# Nanobody replacements against a Lachnospiraceae winged helix protein

The target was a winged helix DNA-binding domain-containing protein from Lachnospiraceae.

Target sequence: MEIHSIPEAFQTKLRLAILSSLLTGKKSFRELKEITSSTDGNLGAQIKKLDELGYVEIEKAFVNNKPQTTCDITAFGREQFKEYVEMLEKLLKPKN

Starting nanobody, numbered sequentially along the chain: EVQLVESGGGLVQAGGSLRLSCVASGIIISGRTMAWYRQPPGNERDWVATINRYRTFYADSVKGRFTVSRDNAKNTLYLQMNSLEPEDTATYYCWDEREKIWGQGTLVTVSS

All structures and binding changes described here were computed, not measured in the lab.

## The target's strands and adjoining loop

The first round made Arg98Thr in the binder's CDR3, where the arginine only grazed Glu57 on a target strand. With threonine introduced, binding was predicted to weaken, and the starting design remained the parent. The variant could not be placed reliably on the target. Even a glancing arginine may have offered useful positive charge near the glutamate.

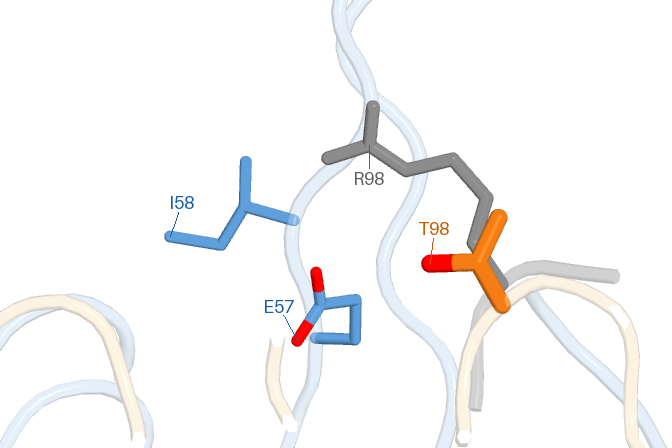
Arg98Thr beside target Glu57 and Ile58, with the old side chain gray, the new one orange and target residues blue. Each close-up shows one of several predicted models, with close polar atoms joined by dashes; some don't hold up in repeat predictions, and the text doesn't count them.

Thr33Arg + Glu97Ser changed CDR1 and CDR3 together. Binder Thr33 had hydrogen-bonded to target Glu57, while binder Glu97 lay against target Thr74 and hydrogen-bonded to the backbone of Ala75. The pair compromised predicted affinity. No trustworthy pose emerged, and the loss could not be assigned to either replacement.

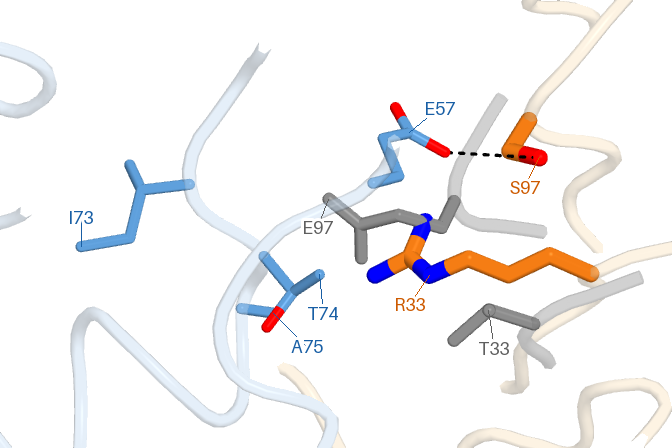
Thr33Arg + Glu97Ser with target Glu57, Thr74 and Ala75.

## The acidic helix end and Asp72

Asn52Phe + Tyr54His lay in CDR2. The asparagine had brushed target Asp51, Glu52 and Gly54, and the tyrosine had packed on both of those acidic helix residues, hydrogen-bonding to Asp51. The computed effect was unfavorable for binding. The pose became uncertain, perhaps through crowding by phenylalanine, the shorter reach of histidine, or both.

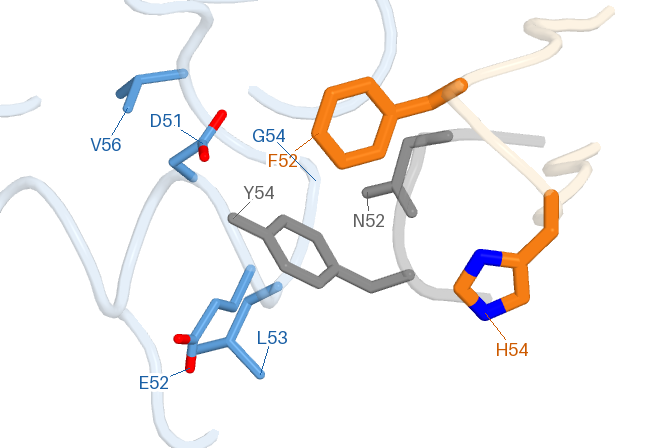
Asn52Phe + Tyr54His near target Asp51, Glu52 and Gly54.

Tyr54Asn + Lys100Leu replaced the same tyrosine along with the CDR3 lysine that formed a salt bridge to target Asp72. Following these replacements, the target was predicted to be bound far worse than by the parent. There was no dependable complex to inspect, and this round alone could not apportion the loss.

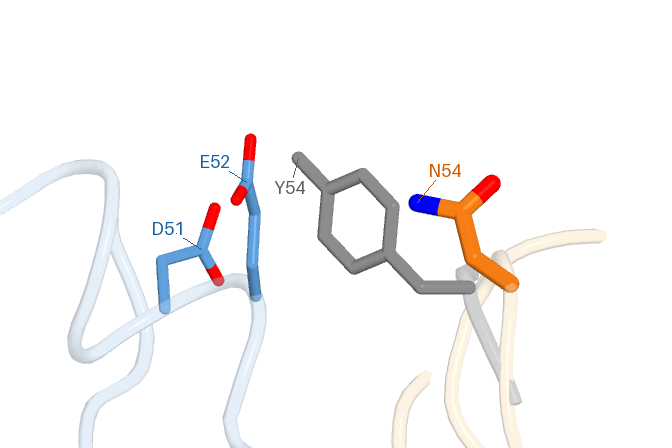
Tyr54Asn, laid onto the parent's pose, beside target Asp51 and Glu52.

Tyr54Leu came next, by itself, exchanging the ring that lay on target Asp51 and Glu52 for a branched aliphatic group. It made for a worse predicted binder, without a settled pose. Leucine has neither a flat face nor a hydroxyl, so hydrophobic bulk alone was apparently insufficient here.

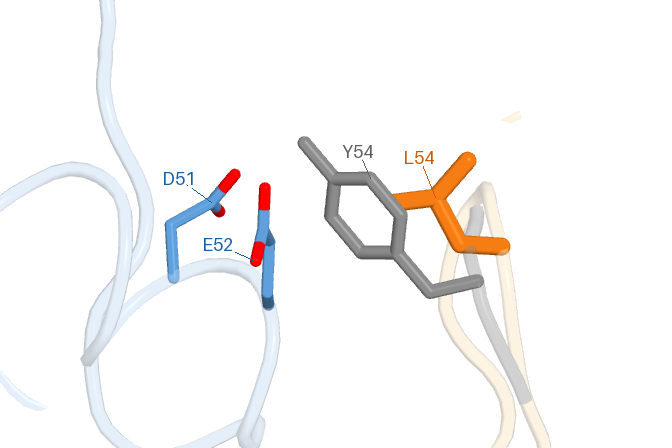
Tyr54Leu beside target Asp51 and Glu52.

Lys100Leu was then tried alone, at the binder's salt bridge to target Asp72. With leucine there, modelled binding weakened greatly and the docking became unreliable. Leucine cannot pair with a carboxylate, which suggested that the charge mattered. This replacement could by itself have accounted for the large drop seen with Tyr54Asn + Lys100Leu.

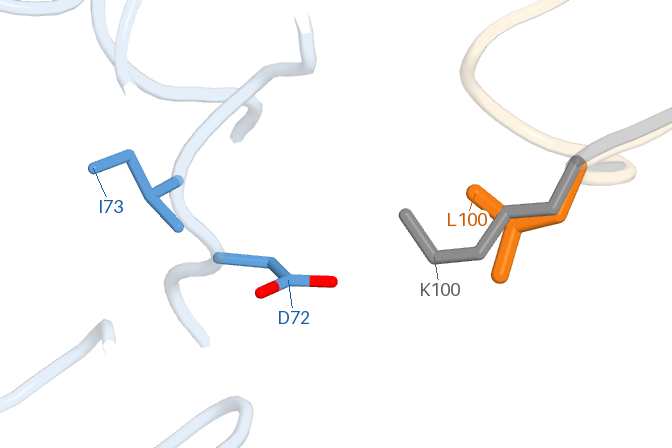
Lys100Leu, laid onto the parent's pose, near target Asp72 and Ile73.

## Around target Gly54, Glu57 and Thr74

Thr33His replaced the CDR1 threonine that hydrogen-bonded to target Glu57. It boosted predicted affinity, and the variant became the parent. The histidine gave up that bond and rested on the target loop residues Gly54 and Thr74. Glycine leaves its backbone exposed, and a flat imidazole probably covered this surface better than the small threonine had.

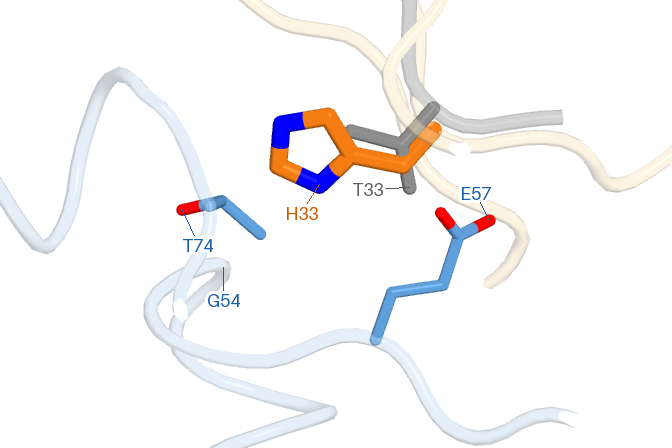
Thr33His among target Gly54, Glu57 and Thr74.

Phe57Met + Glu97Asn followed. In the new parent, binder Phe57 in CDR2 touched target Leu53, while binder Glu97 lay against target Glu57 and Thr74 and bonded to the Ala75 backbone. The predicted effect was favorable, and both replacements were carried forward.

Methionine reached target Gly54 as well as Leu53. Asparagine kept the Thr74 and Ala75 contacts and hydrogen-bonded to Glu57. Elsewhere, binder His33 gained packing and a backbone hydrogen bond with target Glu57, and binder Arg55 bonded to the backbone of target Glu52. Trading an acid beside another acid for a neutral amide plausibly relieved repulsion, although neither replacement was tested alone.

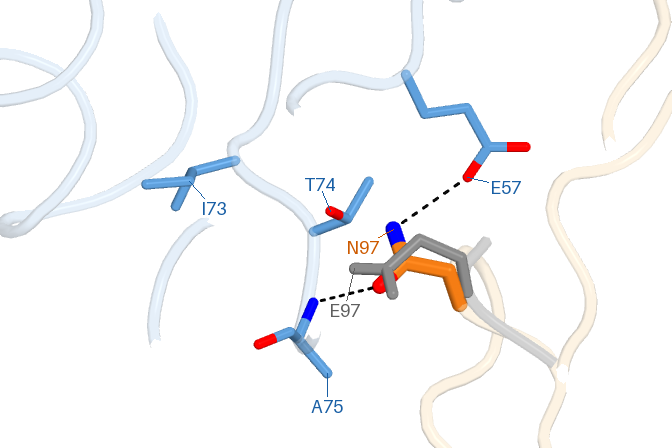
Glu97Asn with target Glu57, Thr74 and Ala75.

## The helix backbone

Asn52His altered a CDR2 residue that by now hydrogen-bonded to the backbone of target Asp51. After this replacement, the target was expected to be bound much more poorly than by the parent. No convincing pose was found. As with the earlier phenylalanine, a ring may have been too bulky for a spot that suited a short amide.

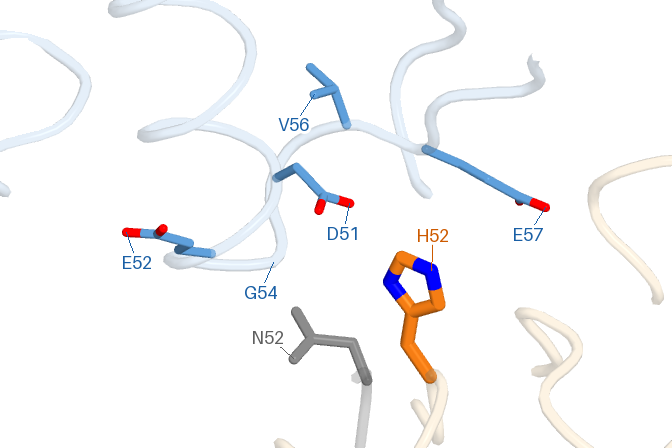
Asn52His near target Asp51, Glu52 and Gly54.

Arg55Leu replaced a CDR2 arginine that packed on target Glu52 and bonded to its backbone, while lying close to the like-charged target Lys49. It made for a far worse binder in the prediction, with no clear placement. Any relief of repulsion from Lys49 was presumably outweighed by losing a long, positive hydrogen-bond donor at the acidic helix end.

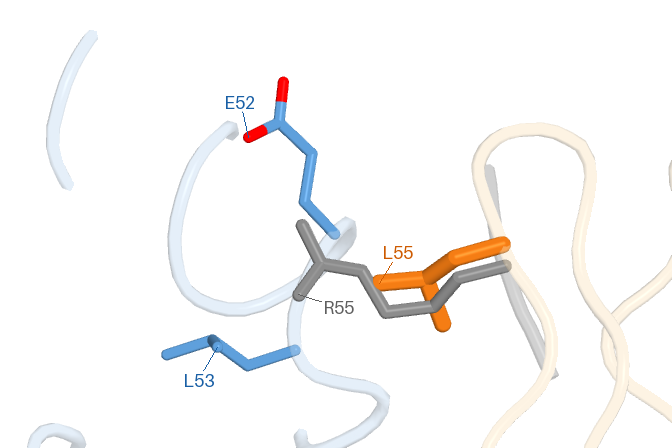
Arg55Leu beside target Glu52 and Leu53.

Arg32His + Asn52Gln combined a CDR1 position that barely reached target Glu57 with the asparagine bonded to the target's Asp51 backbone. With both introduced, predicted binding fell sharply and the pose was left undetermined. Glutamine's extra methylene may have misplaced the amide, but the loss of the arginine could equally have been responsible.

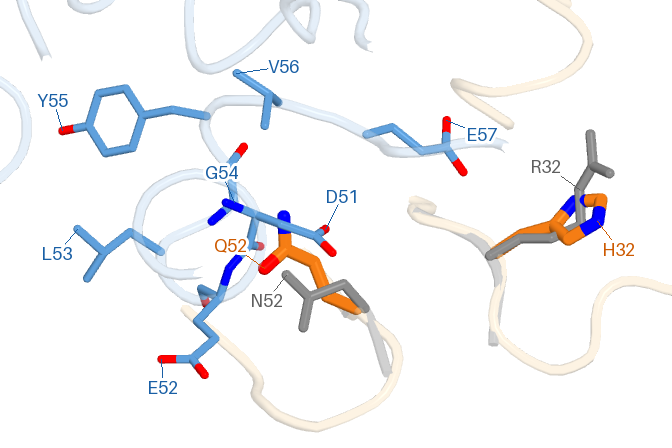
Arg32His + Asn52Gln, laid onto the parent's pose, with target Asp51, Glu52 and Glu57.

## The acidic strands and helix

Arg98Gln revisited a CDR3 arginine that now made a salt bridge and a backbone hydrogen bond to target Glu57 and packed on Glu59. The replacement lowered predicted affinity. Glutamine only skimmed Glu57, and binder His33 lost its hold on that residue too, although binder Asn52 gained a bond to the target's Glu52 backbone. A long polar side chain apparently could not stand in for the charge.

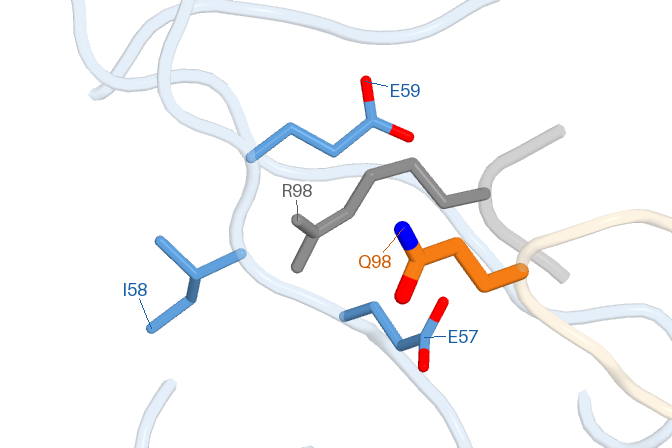
Arg98Gln along target Glu57, Ile58 and Glu59.

Arg98Tyr + Lys100Arg changed the binder's salt-bridge partners for target Glu57 and Asp72, respectively. The computed effect was strongly unfavorable, and no credible arrangement resulted. Position 100 kept its charge while position 98 did not, making tyrosine the likelier cause, though the pair could not establish that.

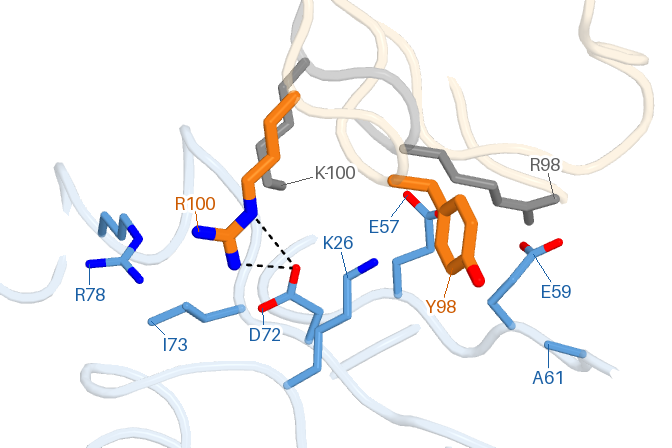
Arg98Tyr + Lys100Arg with target Glu57, Glu59 and Asp72.

Tyr54Leu + Arg98Asn replaced the tyrosine on target Asp51 and Glu52 and the arginine on target Glu57 and Glu59. Following this pair, the target was predicted to be bound far less well than by the parent. The variant had no reliable pose. Leucine had already been unfavorable in the starting design, and asparagine removed a charge, so both may have contributed.

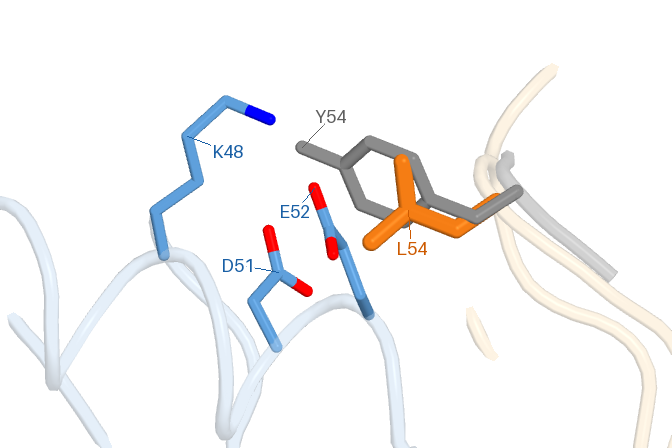
Tyr54Leu, laid onto the parent's pose, near target Lys48, Asp51 and Glu52.

Tyr54Arg put a positive side chain where the binder's ring had packed on target Asp51 and Glu52 and bonded to Asp51. It made for a much poorer predicted binder, whose position could not be pinned down. Opposite charge was not enough, so this site probably depended on the shape of tyrosine.

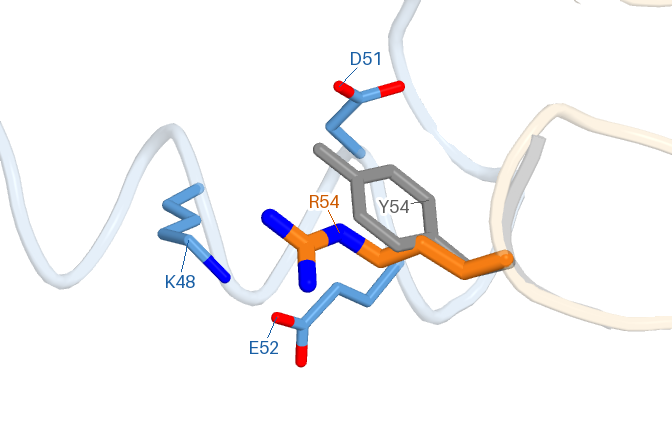
Tyr54Arg, laid onto the parent's pose, near target Lys48, Asp51 and Glu52.

Arg32Val changed only the CDR1 arginine that lightly touched target Glu57. With valine introduced, modelled binding weakened greatly. Valine touched Glu57 just as lightly, but binder His33 traded its backbone bond to that residue for bonds to target Asp51 and the Val56 backbone, and binder Arg98 came off target Glu59. The arginine's own contact hardly explained so large a loss. It may have supported the loop's conformation or supplied longer-range attraction.

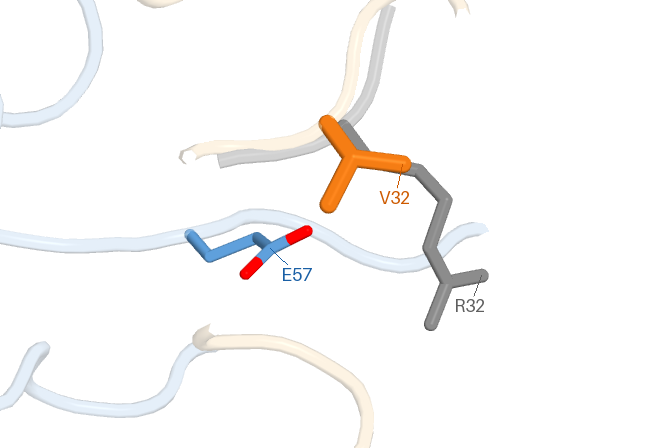
Arg32Val beside target Glu57.

Arg98Tyr was then made alone, replacing the arginine that paired with target Glu57 and lay on Glu59. It severely compromised predicted affinity and left no well-defined complex. Tyrosine was thus enough to produce a large loss without Lys100Arg. Every substitute tried at binder position 98 was neutral, consistent with a need for positive charge.

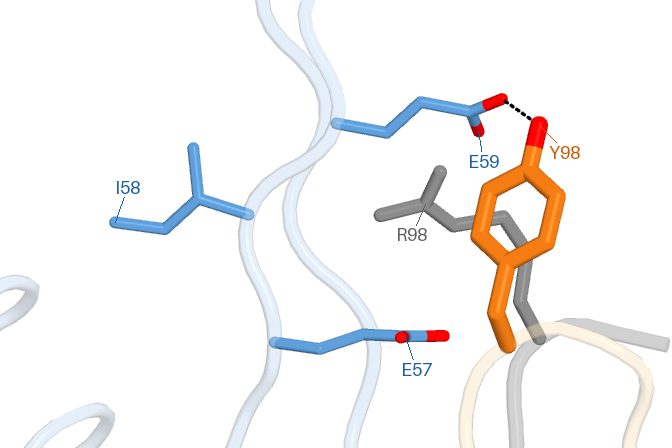
Arg98Tyr along target Glu57, Ile58 and Glu59.

## CDR2 and the surface near Ala75 and Phe76

Thr50Ser removed a methyl group from a CDR2 residue that had no consistent contact with the target. The predicted effect was strongly favorable, and this variant became the parent.

Serine itself only brushed target Ala75 and Phe76. However, the binder's framework residues Tyr37 and Trp47 both gained packing on Ala75, and Trp47 also reached target Glu79. Meanwhile, binder His33 left target Gly54, binder Met57 left target Leu53, and binder Arg55 lost its bond to the target's Glu52 backbone. The smaller side chain probably let the framework settle closer, with a slight shift across the interface.

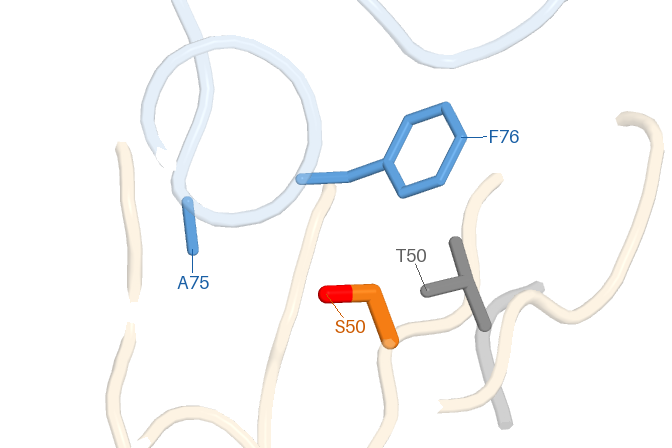
Thr50Ser near target Ala75 and Phe76.

Arg53Lys exchanged one basic residue for another at a CDR2 position with no lasting target contact. Afterwards, the target was predicted to be bound about as well as by the parent, which was retained. Lysine likewise made no regular contact, and the only gain was packing of binder Arg98 on target Glu57. A conservative change away from the contact surface presumably had little to disturb.

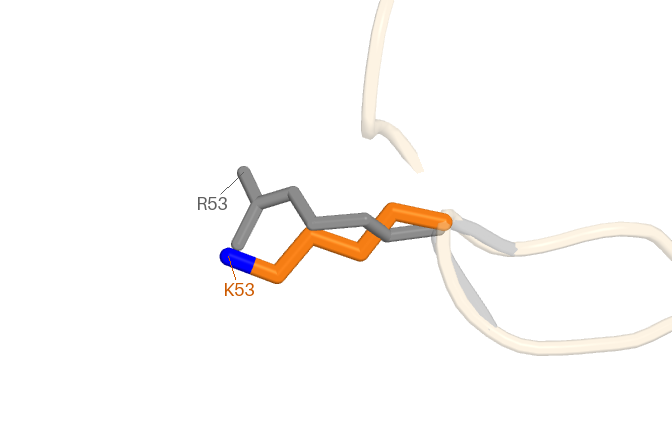
Arg53Lys, with no target residue close enough to be drawn.

## The final interface

The best design carried Thr33His + Thr50Ser + Phe57Met + Glu97Asn. It had a confidently modelled interface and was predicted to bind far better than the starting nanobody.

Final sequence: EVQLVESGGGLVQAGGSLRLSCVASGIIISGRHMAWYRQPPGNERDWVASINRYRTMYADSVKGRFTVSRDNAKNTLYLQMNSLEPEDTATYYCWDNREKIWGQGTLVTVSS

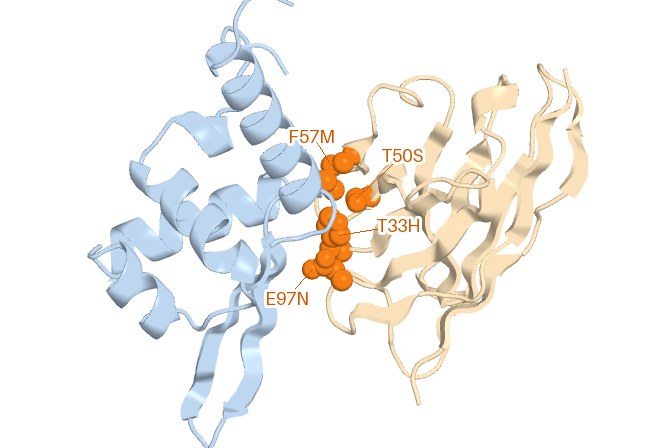
The final complex, with the target pale blue, the binder pale orange and side chains that differ from the start shown as orange spheres.

Along the target's acidic strands, the predictions favored positive side chains: binder Arg98 for Glu57 and Glu59, and binder Lys100 for Asp72. Binder Asn97 bridged target Glu57 and the Thr74–Ala75 loop, while binder His33 packed on Thr74 and bonded to Glu57 through its backbone.

At the target's helix end, shape and backbone bonding appeared to matter. Binder Asn52 bonded to the Asp51 backbone, Tyr54 covered Asp51 and Glu52, and Arg55 finished against Leu53, bonded to its backbone. Around target Ala75 and Phe76, the predictions favored a small serine at binder position 50, with the aromatic Tyr37 and Trp47 packing alongside. Binder Met57 lay on target Gly54 and Phe76, though its benefit was never separated from that of Asn97.

The predictions argued against neutral replacements at binder positions 32, 55, 98 and 100, larger side chains at 52, and giving up the tyrosine at 54, even for an opposite charge. An acid at binder position 97, beside target Glu57, was probably also best avoided.